# Antibody mutations against an Eggerthellaceae response regulator

The target was a response regulator transcription factor from Eggerthellaceae, possibly a single domain of it.

Target sequence: MSAWKNLSLRRAEPPTQGGQSLETFIDQNLVAYGAARQLSKREAEVLRLVLLGKDNQNIATAMHLAPSTVKVHMHHILQKAERSNRKELIQDFWEFS

Starting antibody Fv, with each chain numbered sequentially: VH: EVQLVESGGGLVQPGGSLRLSCAASGFTISDYKMHWVRQAPGKGLEWVASINLKYDRISYADSVKGRFTISADTSKNTAYLQMNSLRAEDTAVYYCARQARNYGLLGLIRGGMDYWGQGTLVTVSS VL: DIQMTQSPSSLSASVGDRVTITCRASQSIINFLAWYQQKPGKAPKLLIYSADNLQSGVPSRFSGSRSGTDFTLTISSLQPEDFATYYCQQDYNPPRTFGQGTKVEIK

All structures, and all gains, losses and ties in binding, were computed rather than measured.

1. The first mutant was heavy K54R+R57N, in CDR-H2. Lys54 had formed a salt bridge with target Glu95 while lying near the like-charged target Arg83. Arg57 had rested on target Phe96 and hydrogen-bonded to its backbone. The pair was predicted to weaken binding greatly, and no reliable bound structure emerged. Asparagine may have been too short to reach Phe96, though either mutation could have been responsible.

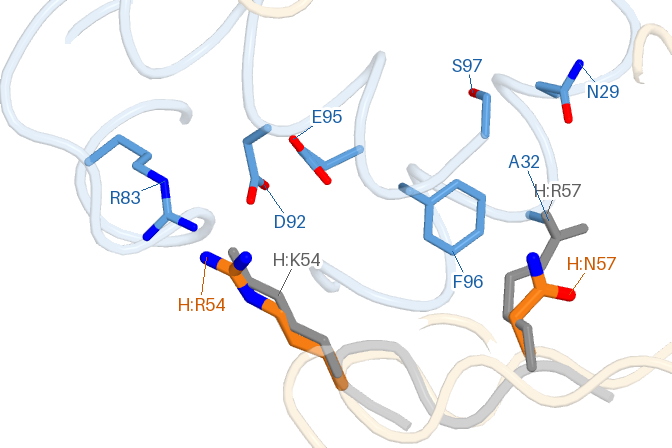
Heavy K54R+R57N near target Arg83, Glu95 and Phe96, with old side chains in gray, new ones in orange and target residues in blue. Each close-up shows one of several predicted models, with close polar atoms joined by dashes; a bond that most other predictions lack is treated as absent in the text.

2. Heavy K33G+L108M was also made from the starting design. Lys33, in CDR-H1, had grazed target Trp94, Glu95 and Ser97, while Leu108, in CDR-H3, had packed against Trp94. Binding was predicted to weaken sharply. The antibody could not be placed with confidence, so the loss of a positive charge could not be separated from the change in hydrophobic shape.

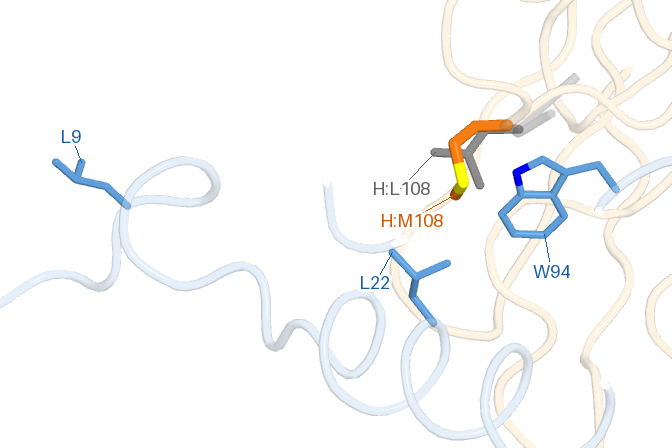
Heavy L108M with target Leu9, Leu22 and Trp94.

3. Heavy R57Y + light S28K replaced the arginine on target Phe96 and a CDR-L1 serine that had hydrogen-bonded to target Ser21. A large weakening of binding was predicted, with no dependable pose. Tyrosine can stack on phenylalanine, but it lacks arginine's charge and flexibility, and lysine may have been too long for the serine's role.

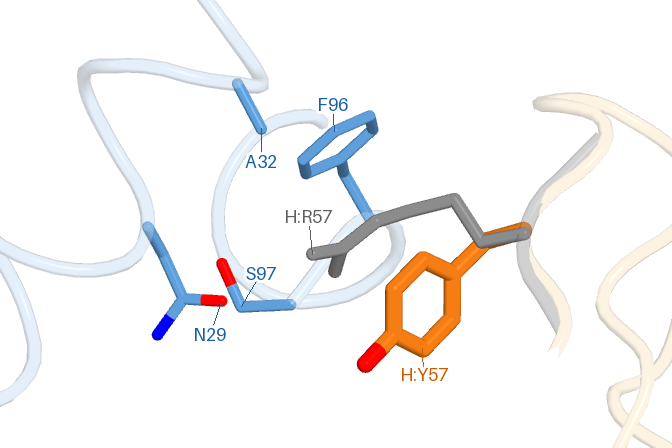
Heavy R57Y, laid onto the earlier design's pose, with target Asn29 and Phe96.

4. Heavy R57G + light I30R removed the side chain on target Phe96 and charged a CDR-L1 position that had packed against target Ser21 and Leu22. This too was predicted to weaken binding greatly, leaving the pose uncertain. Glycine offers almost no packing surface, and arginine probably suited the leucine contact poorly.

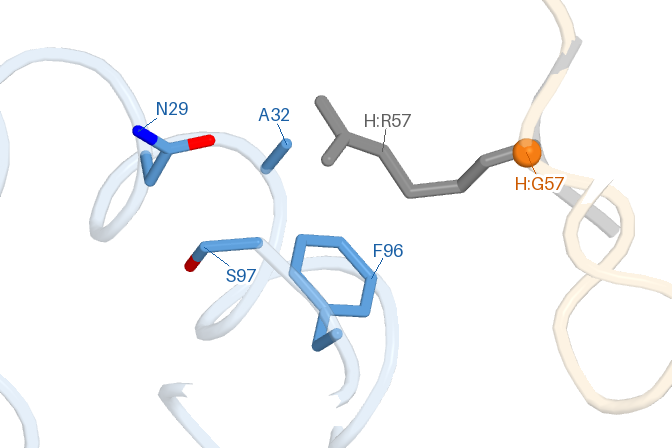
Heavy R57G, overlaid on the earlier design's pose, with target Asn29 and Phe96.

5. In heavy R110Y + light Y92D, the CDR-H3 arginine had only brushed target Phe25, Trp94 and Ser97. The CDR-L3 tyrosine had packed on Phe25 and hydrogen-bonded to the backbone of target Ser21. The mutant was predicted to weaken binding severely and gave no trustworthy complex. One plausible cost was putting a small, charged aspartate against an aromatic ring.

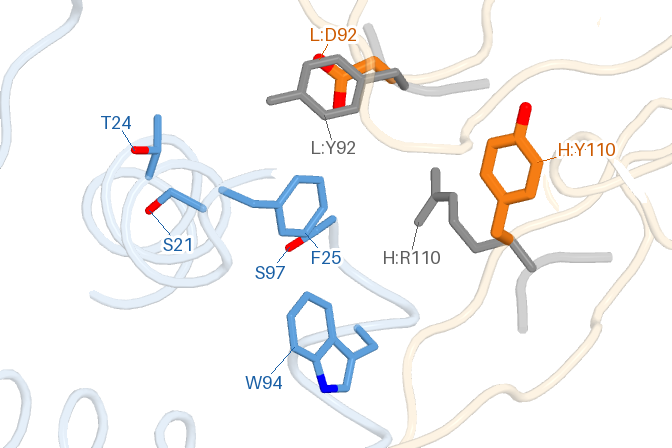
Heavy R110Y + light Y92D with target Ser21, Phe25, Trp94 and Ser97.

6. Heavy R57K + light Y92I revisited the arginine on target Phe96 and the tyrosine contacting target Ser21 and Phe25. It was predicted to weaken binding. In a shifted pose, Lys57 kept both kinds of contact with Phe96, and Ile92 packed on target Gln20 and Phe25. The hydrogen bond to Ser21 disappeared, suggesting that hydrophobic packing alone did not replace a tyrosine with its hydroxyl.

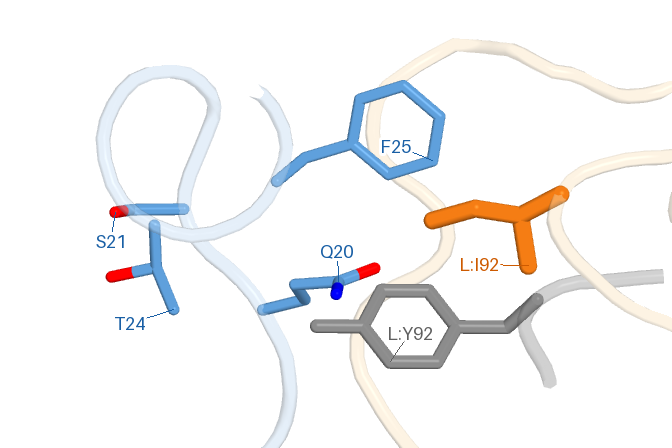
Light Y92I with target Gln20, Ser21 and Phe25.

7. Heavy N52F+Y55G altered CDR-H2. Asn52 had hydrogen-bonded to the backbone of target Glu95. Tyr55 had bonded to both the side chain and backbone of target Asp92, and packed against Asp92, Glu95 and Phe96. The pair was predicted to weaken binding greatly, and no convincing pose was found. Neither new side chain could donate a hydrogen bond, which probably left this acidic stretch poorly matched.

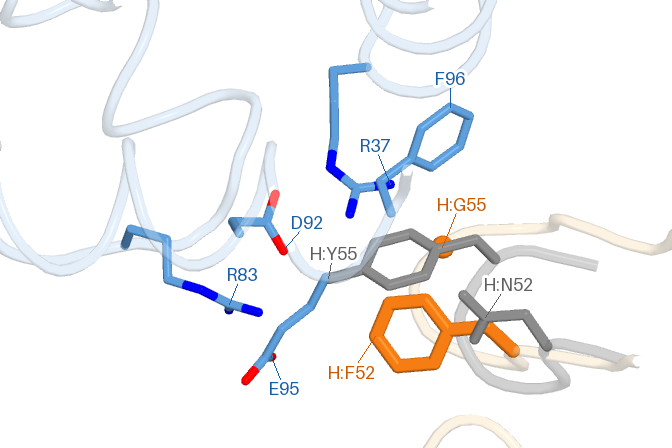
Heavy N52F+Y55G with target Asp92, Glu95 and Phe96.

8. Heavy G104D+L106M lay in CDR-H3. Gly104 had made no lasting contact, whereas Leu106 had packed on target Ile90 and hydrogen-bonded through its backbone to target Trp94. Predicted binding was essentially unchanged, so the starting design was kept. The pose moved: Asp104 skimmed Trp94, Met106 lay against target Gly53, and heavy Leu108 and light Phe32 stopped packing on Trp94. The contacts did not explain why these losses cost so little.

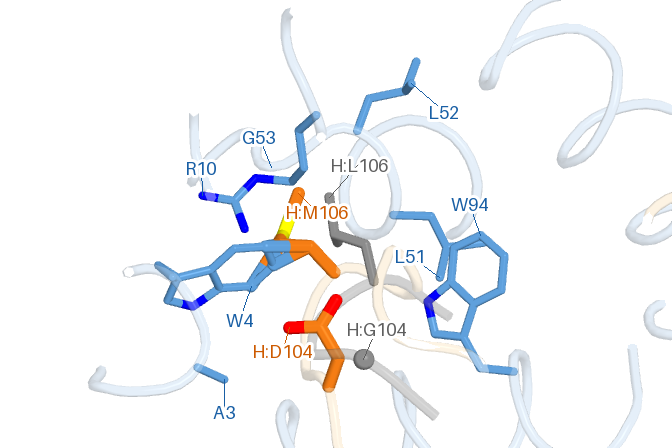
Heavy G104D+L106M with target Gly53 and Trp94.

9. Heavy Y103K+L106N replaced a CDR-H3 tyrosine that had packed on target Glu95, along with the leucine contacting target Ile90 and Trp94. It was predicted to strengthen binding and became the best design so far. In the altered pose, Lys103 had no persistent partner. Asn106 packed on Ile90 without the backbone bond to Trp94, and light Phe32 also left Trp94. The contacts offered no clear explanation, although added positive charge may have suited the acidic target Asp92 and Glu95.

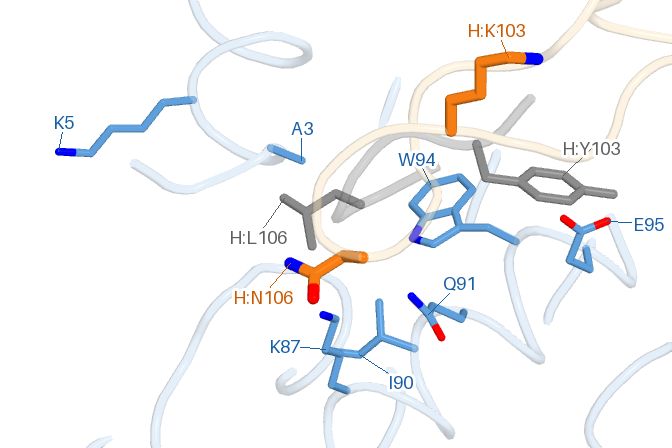
Heavy Y103K+L106N with target Ile90, Trp94 and Glu95.

10. Built on mutant 9, heavy N106L + light I30V restored leucine where asparagine had packed on target Ile90, and trimmed the isoleucine lying against target Ser21 and Leu22. Binding was predicted to strengthen again, making this the best design so far. Both positions kept their partners. Elsewhere, the heavy Leu105 backbone gained a hydrogen bond to target Gln91, heavy Leu108 reached target Trp4, and light Tyr92 bonded to the backbone of target Phe25. The loops may have settled more snugly, but neither mutation could be credited alone.

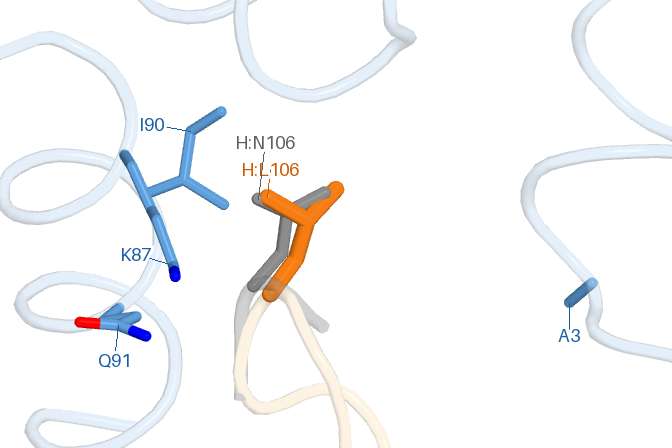
Heavy N106L with target Lys87, Ile90 and Gln91.

11. Heavy R101K + light F32Y was made from mutant 10. Arg101, in CDR-H3, had formed a salt bridge with target Glu95, and Phe32, in CDR-L1, had packed on target Phe25. These conservative mutations were predicted to weaken binding. Tyr32 stayed on Phe25, but Lys101 made no steady contact. The salt bridge probably needed arginine's reach and broad guanidinium group as well as its charge.

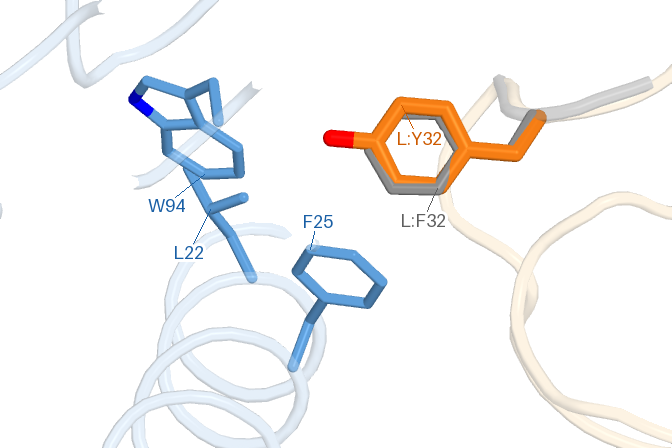
Light F32Y with target Leu22, Phe25 and Trp94, the old binder laid onto the new pose.

12. Heavy N102D+L106F, also from mutant 10, changed a CDR-H3 asparagine that had hydrogen-bonded to the backbone of target Trp94, and the leucine on target Ile90. It was predicted to weaken binding substantially. Phe106 still packed on Ile90, but Asp102 merely brushed Trp94 and target Glu95, and heavy Leu105 lost its bond to target Gln91. Aspartate lacks asparagine's donor group and may have been repelled by Glu95.

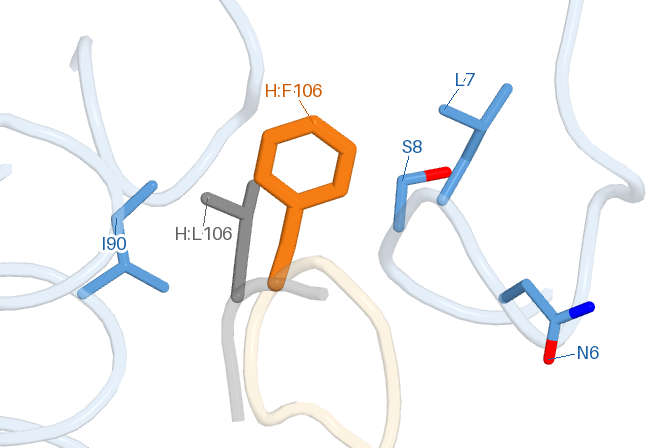
Heavy L106F with target Leu7 and Ile90, the old binder overlaid on the new pose.

13. Next came heavy R57K+G107A. In the best design so far, Arg57 had a hydrogen bond to target Asn29 as well as its contacts with target Phe96. Gly107, in CDR-H3, had lightly touched target Gln91 and Trp94. The prediction was that binding would weaken. Lys57 held Phe96 but lost Asn29, and Ala107 had no stable contact. Heavy Leu105, Leu106 and Leu108 lost target Gln91, Ile90 and Trp4, respectively, suggesting that the loop's shape relied on glycine's backbone freedom.

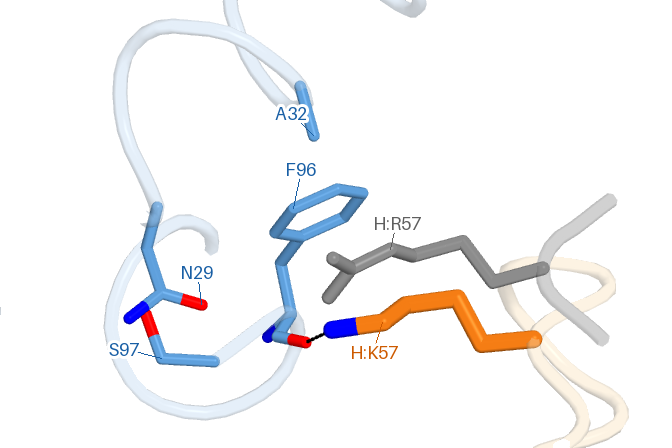
Heavy R57K with target Asn29 and Phe96.

14. Heavy N102I + light F32L replaced the asparagine bonded to the target Trp94 backbone and the phenylalanine on target Phe25. Binding was predicted to weaken greatly. The pose shifted, with Leu32 still on Phe25 and Ile102 bonding through its own backbone to target Gln91. Heavy Leu108 traded target Trp4 for Leu22 and Phe25, while heavy Leu105 and Leu106 lost target Gln91 and Ile90. Without the asparagine amide, CDR-H3 may have lost an anchor.

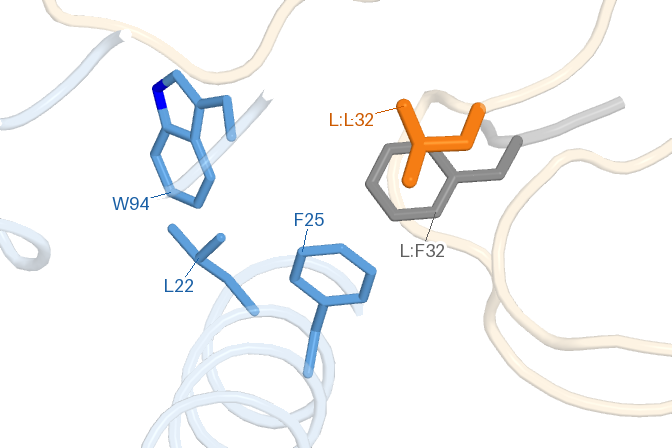
Light F32L with target Leu22, Phe25 and Trp94.

15. Heavy R57V+N102R changed the arginine contacting target Asn29 and Phe96 and the asparagine bonded to target Trp94. This mutant was predicted to weaken binding severely. In a displaced pose, Val57 packed on Phe96 without hydrogen bonds, and Arg102 only grazed target Gln91. Heavy Arg110 and light Arg96 gained bonds to target Ser97, but heavy Leu105 and Leu108 lost Gln91 and target Trp4. Arginine can donate hydrogen bonds, so position 102 apparently needed asparagine's compact shape too.

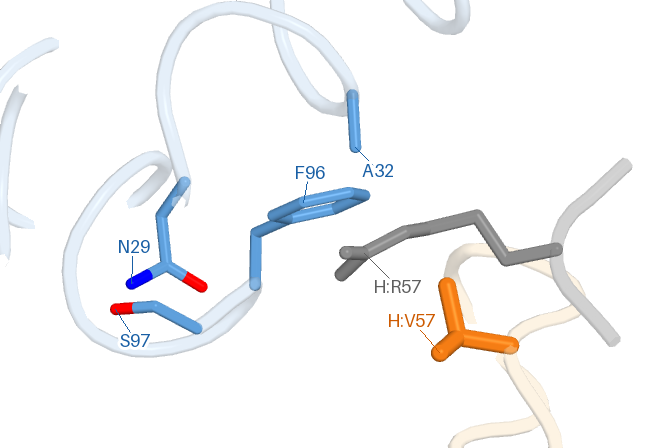
Heavy R57V with target Asn29 and Phe96.

16. Heavy Y55D+G107A replaced the tyrosine spanning target Asp92, Glu95 and Phe96 and the glycine beside target Gln91 and Trp94. A large weakening of binding was predicted. As the pose moved, Asp55 kept Phe96 and formed a salt bridge with target Arg37, Ala107 packed on Trp94, and heavy Leu108 reached target Leu22. However, heavy Leu105 lost Gln91, heavy Leu106 lost target Ile90, and light Tyr92 lost its bond to target Phe25. The new salt bridge apparently could not repay these losses and that of the tyrosine's Asp92 bonds.

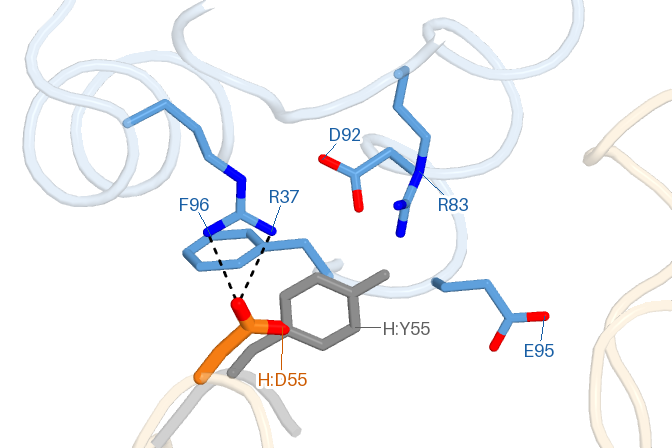
Heavy Y55D with target Arg37, Asp92, Glu95 and Phe96.

17. Heavy R57K+G107L again changed the arginine on target Asn29 and Phe96 and the glycine near target Gln91 and Trp94. It was predicted to weaken binding. Lys57 retained only Phe96, and Leu107 found no lasting partner. In the shifted pose, heavy Leu105 gave up its Gln91 bond and took over target Ile90 from heavy Leu106, while heavy Leu108 left target Trp4. As with alanine, a side chain at 107 seemed to disturb the loop.

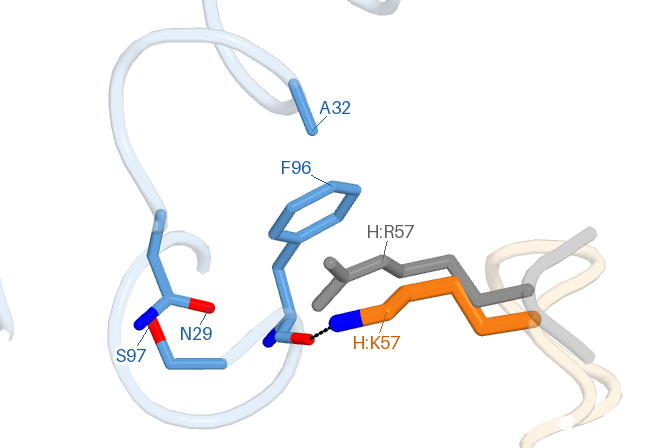
Heavy R57K with target Asn29, Phe96 and Ser97.

The best design overall was mutant 10, which differed from the start by heavy Y103K + light I30V. It had a confidently modelled interface and was predicted to bind more strongly than the starting design.

Final sequence: VH: EVQLVESGGGLVQPGGSLRLSCAASGFTISDYKMHWVRQAPGKGLEWVASINLKYDRISYADSVKGRFTISADTSKNTAYLQMNSLRAEDTAVYYCARQARNKGLLGLIRGGMDYWGQGTLVTVSS VL: DIQMTQSPSSLSASVGDRVTITCRASQSIVNFLAWYQQKPGKAPKLLIYSADNLQSGVPSRFSGSRSGTDFTLTISSLQPEDFATYYCQQDYNPPRTFGQGTKVEIK

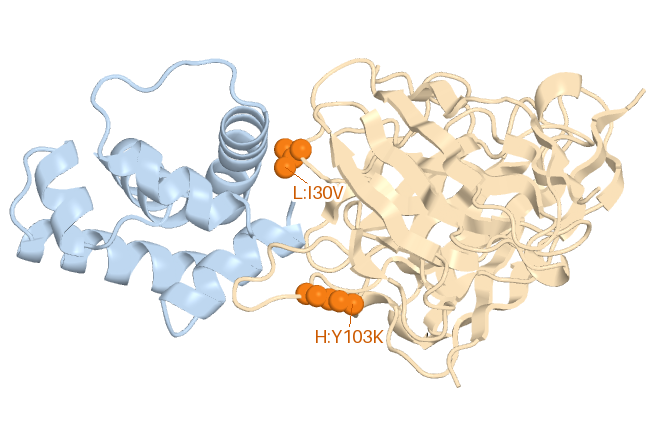
The final complex, with the target in pale blue, the antibody in pale orange and the side chains that differ from the start as orange spheres.

Because mutations came in pairs, preferences at single positions remained inferences. The predictions favored a heavy chain offering hydrogen-bond donors and positive charge to the target's C-terminal helix and tail. Heavy Tyr55 covered target Asp92, Glu95 and Phe96, heavy Arg57 linked target Asn29 and Phe96, and heavy Arg101 paired with Glu95. The target backbone mattered too: heavy Asn102 bonded to it at Trp94, heavy Asn52 at Glu95, and heavy Lys33 and Arg110 at Ser97.

For packing, the predictions favored heavy Leu106 on target Ile90 and heavy Leu108 on target Trp4 and Trp94, with glycine retained between them and the heavy Leu105 backbone bonded to target Gln91. The light chain suited target Ser21, Leu22 and Phe25 with a small polar residue at 28, a compact hydrophobic one at 30, phenylalanine at 32 and tyrosine at 92. The predictions argued against replacing heavy Arg57 or Arg101, even with lysine, against changing heavy Asn102 or Gly107, and against trading heavy Tyr55 or light Tyr92 for smaller or acidic side chains.